Scientist: The target is a TetR-like C-terminal domain-containing protein from Bacillaceae.

Target sequence: MEWVDATKTYFEYFESNYLFFSTMLASKAAPSFRRKFLEFLIEAFKDEVDKTKNHSLNADIIVKFAANAYVGVLESWLKEGMPYPPYVMAKEMGILLERIVDAHKFYMRQGFTESPKYFIKMLPKSD

Starting minibinder: SEAKIYLFFMKYTIELLIEDDDIELLAIFGGAPPGLSSDEIIDKAIEKVENLEVDEEEKKDKEEALEKLRKVKGR

The two are predicted to dock like this:
């Protein structure tokens, strides 16, 4: 839910400033914008993950994955002329982000980091 | 958090002016109508940032943006 609300705020912001962003994406500034905004999102997503105080390689990869996907979807959405309203984008993007985070929490709650026996249950039997 | 996004893009458009001598995005983002001089465009951006409501976390970003805008005015 928190991810959906935050994403809705971001997409609404981009919609409200569409002239600026459409101009920027059509200019030579687009690559530098993409790089800087990606850095901004990585730090924002890192802050949300760091609240658990359990920093792992998976957390770092998850943050980078989510930020890159976010920038890519946003850029496509703007270039296509905003084909879906912000609330639809927020719902779909927020659900995907929650699934990534929930899958990580699910494995931690099942004790897969503490006990190999739960990992064995997930492996298919060899024939 | 809307203010944090705004200040990020404002600082970005200021950097484009400094590095590339490109004021177009600053004019758009600062709300300047067509036909204004560079100093008038910068004044519009200063006005918009000054009127931006920010929380404690965002105060440093706001002052940094204002400082940069004032430095590029009249250069």
């Amino acid at each position: 839910m928190e991810w959906v609300d935050a994403t809705k705020t971001y997409f609404e912001y981009f919609e409200s400033n569409y002239l600026f962003f459409s101009t920027m994406l059509a200019s030579k500034a687009a690559p530098s914008f993409r790089r800087k905004f990606l850095e901004f999102l990585i730090e924002a997503f890192k802050d949300e993950v760091d609240k658990t105080k359990n920093h792992s390689l998976n957390a770092d990869i998850i943050v980078k994955f989510a930020a890159n996907a976010y920038v890519g979807v946003l850029e496509s959405w703007l270039k296509e002329g905003m084909p879906y309203p912000p609330y639809v984008m927020a719902k779909e993007m927020g659900i995907l982000l929650e699934r990534i985070v929930d899958a990580h929490k699910f494995y931690m709650r099942q004790g897969f980091t503490e006990s190999p026996k739960y990992f064995i249950k997930m492996l298919p039997k060899s024939d | 958090s809307e203010a944090k996004i705004y200040l990020f893009f404002m600082k970005y458009t200021i950097e484009l002016l400094i590095e590339d001598d490109d004021i177009e995005l600053l004019a758009i983002f600062g709300g300047a109508p067509p036909g204004l001089s560079s100093d008038e465009i910068i004044d519009k951006a200063i006005e918009k940032v000054e009127n931006l409501e920010v929380d404690e976390e965002e105060k440093k970003d706001k002052e940094e943006a204002l400082e940069k805008l004032r430095k590029v005015k009249g250069r």

Colleague: All structures and binding effects here are computed and still await experimental confirmation.

Scientist: The first step is F9L with L25I. Binder Phe9 sits among target Tyr13, Phe14, Phe20, Phe21, Phe33 and Phe37, and binder Leu25 meets target Phe20, Thr23 and Met24. Does the pair help or hurt?

Colleague: It hurts badly in the prediction, leaving no reliable placement. Leucine may underfill that aromatic pocket, though either mutation could be responsible.

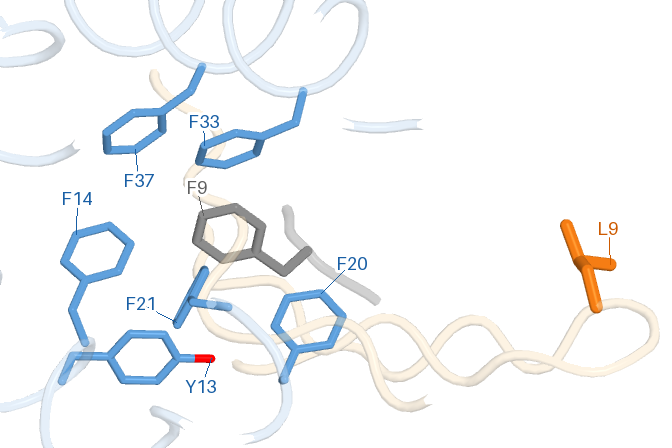
F9L, overlaid on the earlier pose, among target Tyr13, Phe14, Phe20, Phe21, Phe33 and Phe37, with old side chain gray, new orange and target blue. Dashes in these pictures mark polar contacts in a single prediction; the text follows the consensus of the predictions, so the two can differ.

Scientist: In the binder's second helix, Glu24 grazes target Thr23 and Phe29 rests on target Phe20. With E24S and F29I, is the complex more or less stable?

Colleague: Less stable, as modelled, and its geometry is uncertain. Branched isoleucine may cover Phe20 less well than a flat ring.

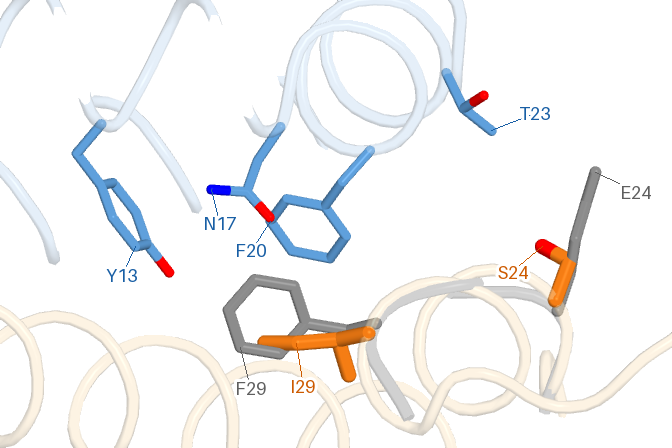
F29I and E24S near target Tyr13, Asn17, Phe20 and Thr23.

Scientist: Would L25Y with I28E set us back? Binder Leu25 and Ile28 share target Phe20 and Thr23, and Ile28 also reaches target Leu19.

Colleague: Yes, predicted binding worsens sharply, with no dependable pose. A bulkier ring and a charge probably suit this greasy patch poorly.

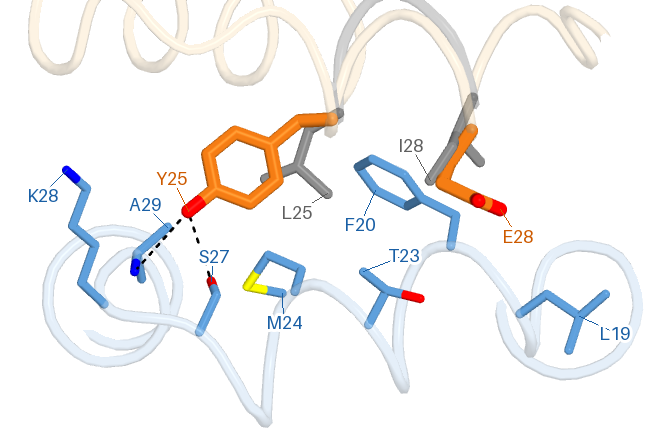
L25Y and I28E beside target Leu19, Phe20, Thr23 and Met24.

Scientist: Binder Tyr12 hydrogen-bonds to target Ser32 and the backbone of Ala29 and Phe33, and leans against Ser32, Phe33 and Lys36. Y12R, plus F29M over target Phe20: gain, loss or wash?

Colleague: A predicted wash, so the parent sequence stays. Arg12 keeps the Ser32 bond and Phe33 contact, and Met29 still covers Phe20. Binder Glu15 loses its salt bridge to target Lys36, but new packing from the second helix may compensate.

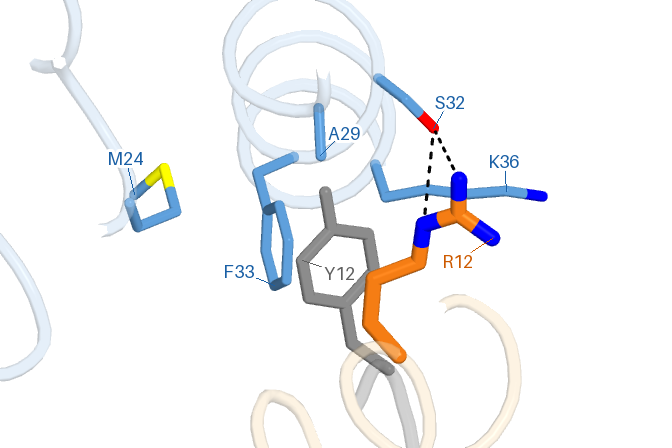
Y12R near target Ala29, Ser32, Phe33 and Lys36.

Scientist: Can I order E15I with E24V without losing binding? Binder Glu15 pairs with target Lys36, while Glu24 only brushes target Thr23.

Colleague: No, expect a steep drop, with no credible docking. The previous step tolerated losing that salt bridge, so exchanging surface charges for greasy side chains may carry other costs.

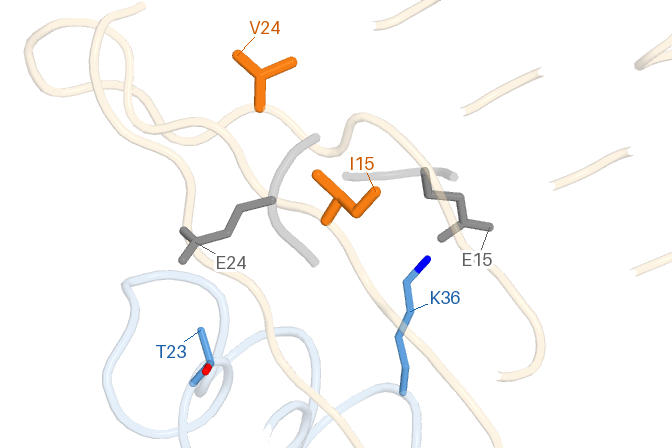
E24V and E15I, overlaid on the earlier pose, with target Thr23 and Lys36.

Scientist: Binder Thr13 touches target Phe20, and Glu53 is in a loop with no lasting contact. Do T13V and E53D help or hurt?

Colleague: They hurt, and the predicted pose becomes unreliable. Valine is nearly threonine's shape, so the hydroxyl may matter, but the loop mutation could too.

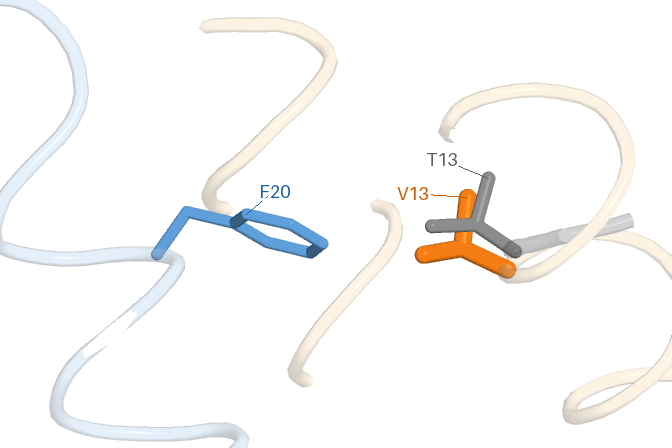
T13V beside target Phe20.

Scientist: Binder Tyr6 skims target Tyr13, and Tyr12 has its hydrogen bonds around target Ser32. Would Y6W and Y12I make the complex more or less stable?

Colleague: More stable, by prediction, and this becomes the parent sequence. Trp6 still only skims Tyr13. Ile12 gives up the hydrogen bonds but lies against target Phe33 and Lys36, while binder Leu16 gains target Ser32 and Phe33. Some contacts disappear elsewhere. Closer nonpolar packing could explain it, though neither mutation is isolated.

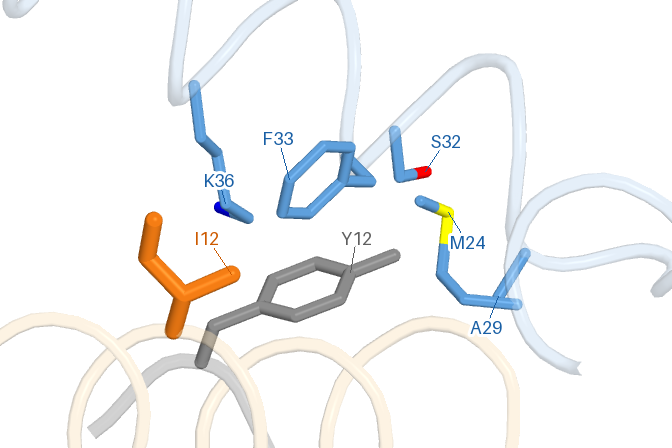
Y12I near target Ala29, Ser32, Phe33 and Lys36.

Scientist: Are D20N and K44R a move backward? Binder Asp20 touches target Ala29 and hydrogen-bonds to Ser32 and, through a backbone link, Lys28. Binder Lys44, in the third helix, has no regular partner.

Colleague: No, a predicted move forward, and both join the parent sequence. Asn20 retains Ala29 and Ser32, while Arg44 stays off the interface. The contacts don't explain the gain.

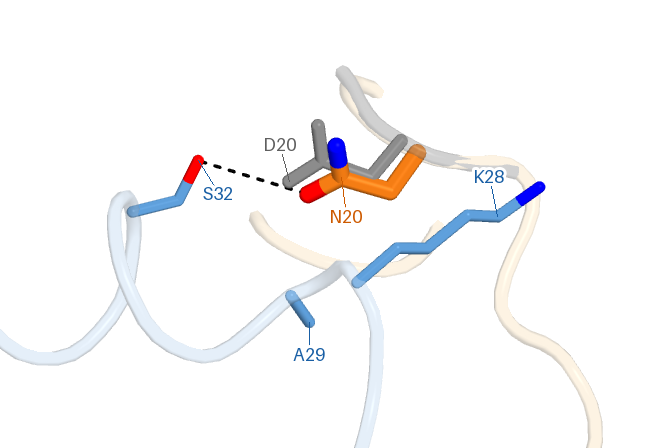
D20N with target Lys28, Ala29 and Ser32.

Scientist: Binder Ile12 lies on target Phe33 and Lys36, and Leu25 on target Phe20, Thr23 and Met24. I12Y with L25W: gain, loss or wash?

Colleague: A large computed loss. Tyr12 recovers its hydrogen bonds and Trp25 extends to target Ser27 and Ala29, but binder Leu16 loses Ala29. Both rings touch target Met24, so crowding is plausible.

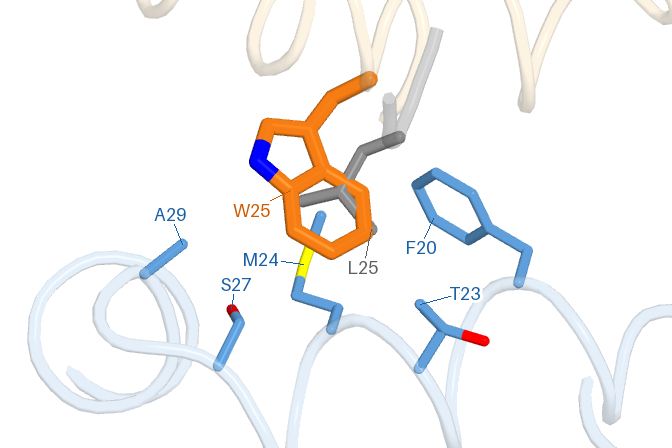
L25W with target Phe20, Thr23, Met24, Ser27 and Ala29.

Scientist: Is F9W with I12V safe to order? Binder Phe9 fills the aromatic pocket, now including target Tyr10, and Ile12 still covers target Phe33 and Lys36.

Colleague: No, binding likely falls a long way. Trp9 misses Tyr10, while Val12 loses Phe33 and hardly reaches Lys36. One may be too large and the other too small.

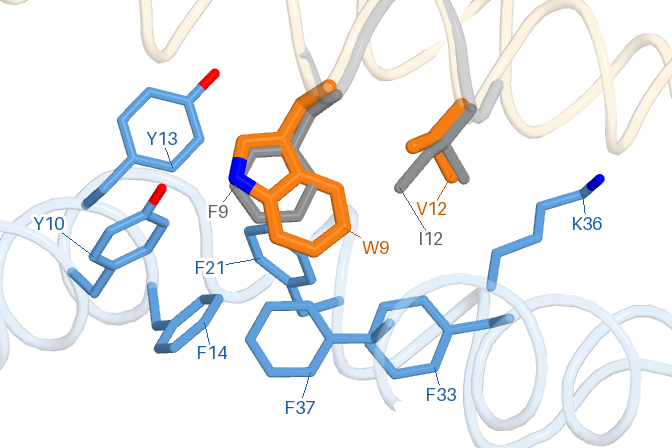
F9W and I12V among target Tyr10, Tyr13, Phe14, Phe21, Phe33, Lys36 and Phe37.

Scientist: Binder Trp6 just grazes target Tyr13, and Ile18 has no consistent contact. Do W6F and I18E help or hurt?

Colleague: They help in the prediction, and both enter the parent sequence. Phe6 also just grazes Tyr13 and Glu18 finds no partner, so contacts offer no explanation. Glutamate may suit an exposed helix position better.

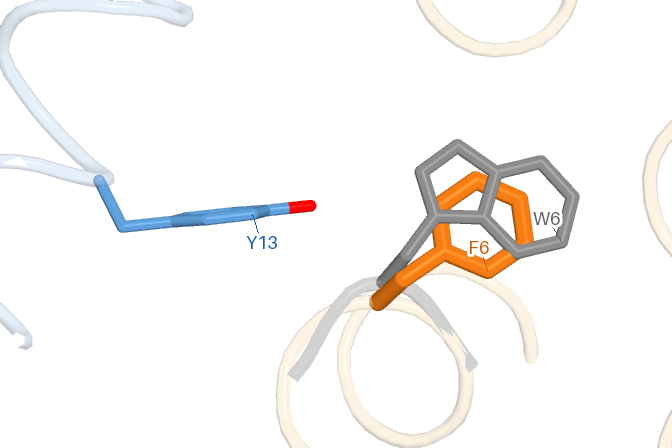
W6F beside target Tyr13.

Scientist: Neither binder Leu26 nor Asp61 keeps in touch with the target. More or less stable with L26F and D61E?

Colleague: About equally stable, as computed, so neither is kept. Both remain off the interface, which probably explains it, although binder Phe29 slips off target Tyr13.

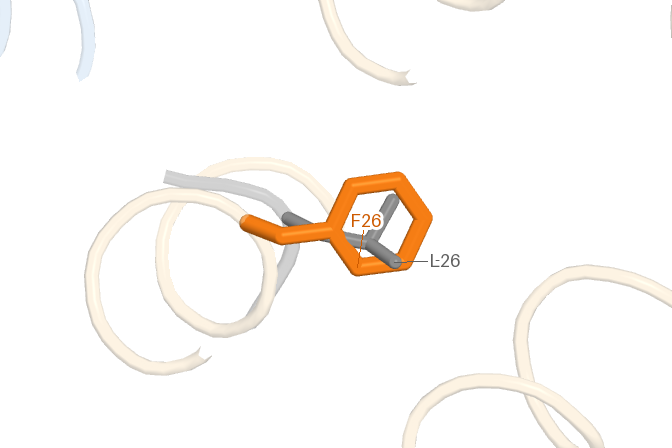
L26F, with no target residue close enough to draw.

Scientist: Binder Glu2 rests against target Tyr13, and binder Thr13 against target Phe20. Would E2K with T13A be a setback?

Colleague: Yes, predicted binding is much worse, with no trustworthy pose. Alanine may leave a gap over Phe20, and the charge reversal could contribute.

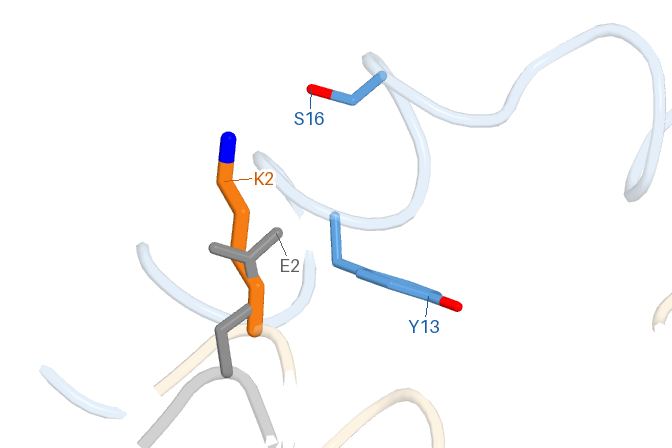
E2K near target Tyr13 and Ser16.

Scientist: Binder Ser1 brushes target Ser126. Binder Asn20 touches target Ala29 and, in this parent sequence, has the backbone bond to Lys28. S1E with N20A: gain, loss or wash?

Colleague: A predicted loss. Glu1 only glances off target Thr9 and Ser126, and Ala20 holds no contact. Losing that polar anchor seems the likelier cause.

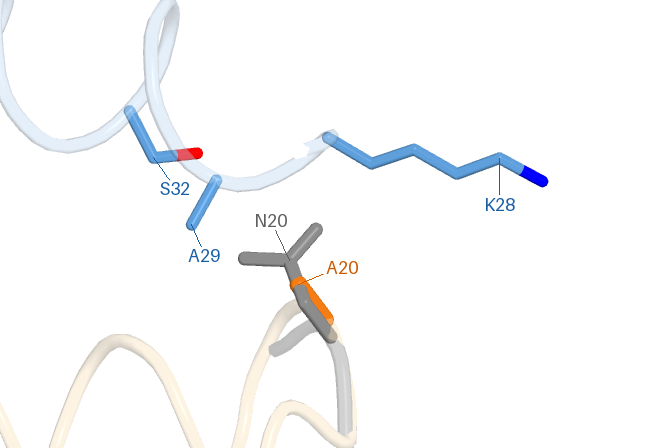
N20A near target Lys28, Ala29 and Ser32.

Scientist: Can I order I12L with T13S without worry? Binder Ile12 meets target Phe33 and Lys36, and Thr13 meets target Phe20.

Colleague: No, expect much weaker binding. Leu12 keeps both partners, but Ser13 scarcely reaches Phe20, and binder Phe9 loses target Tyr10. Threonine's methyl group may matter, as may isoleucine's shape.

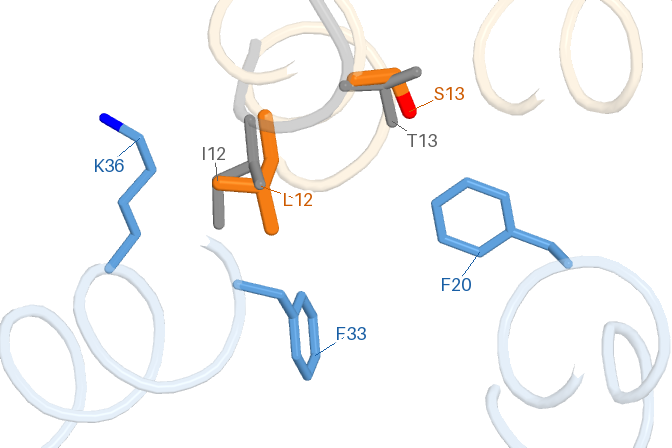
I12L and T13S with target Phe20, Phe33 and Lys36.

Scientist: Binder Leu16 nestles against target Ala29, Ser32, Phe33 and Lys36, and Leu25 against target Phe20, Thr23 and Met24. Do L16K and L25M help or hurt?

Colleague: They hurt greatly in the prediction, and no convincing pose remains. Lysine would probably bury a positive charge beside Lys36, and methionine may fit less snugly than leucine.

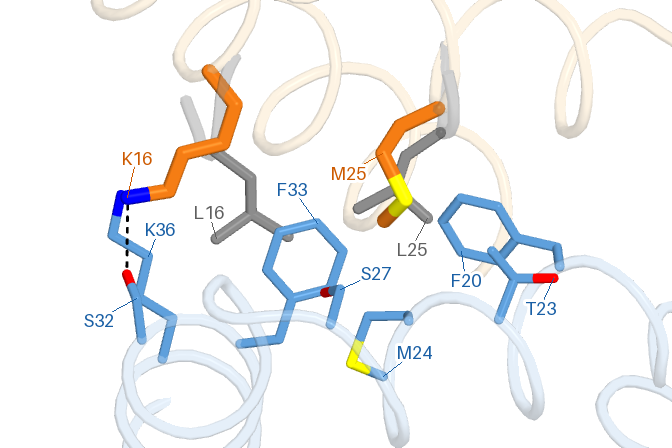
L25M and L16K near target Phe20, Thr23, Met24, Ser32, Phe33 and Lys36.

Scientist: Which design comes out best?

Colleague: The one carrying Y6F, Y12I, I18E, D20N and K44R. It is predicted to bind far better than the start, with a confidently modelled interface.

Final sequence: SEAKIFLFFMKITIELLEENDDIELLAIFGGAPPGLSSDEIIDRAIEKVENLEVDEEEKKDKEEALEKLRKVKGR

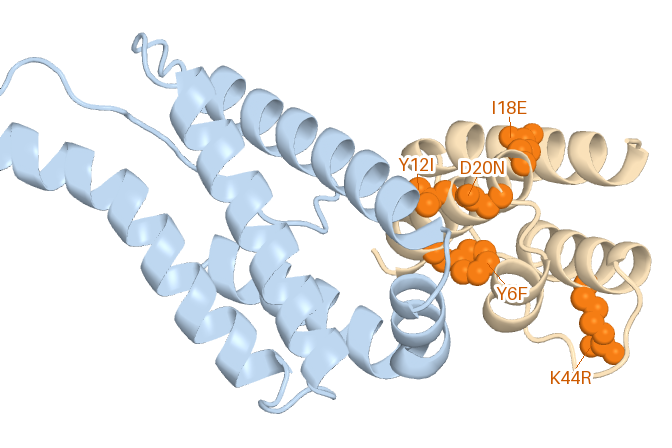
The final complex, target pale blue and binder pale orange, with side chains that differ from the start as orange spheres.

Scientist: So what does this target want from a binder?

Colleague: The predictions favor close nonpolar packing on its aromatic face. The binder's first helix places Phe9 in the pocket, Ile5 on target Tyr10 and Tyr13, Phe8 on target Phe37 and Phe40, and Ile12 and Leu16 on target Phe33. Binder Thr13, Leu25, Ile28 and Phe29 surround target Phe20. At the rim, binder Glu15 and Glu19 pair with target Lys36, Glu19 also with Arg35, and polar Asn20 bonds to target Lys28.

Mutations came in pairs, so individual blame is uncertain. Still, the predictions argue against replacing binder Phe9, Thr13 or Leu25 even with similar residues, putting charges at 16 or 28, or trimming 20 to alanine. Extra hydrogen bonds and bulk need not improve the fit.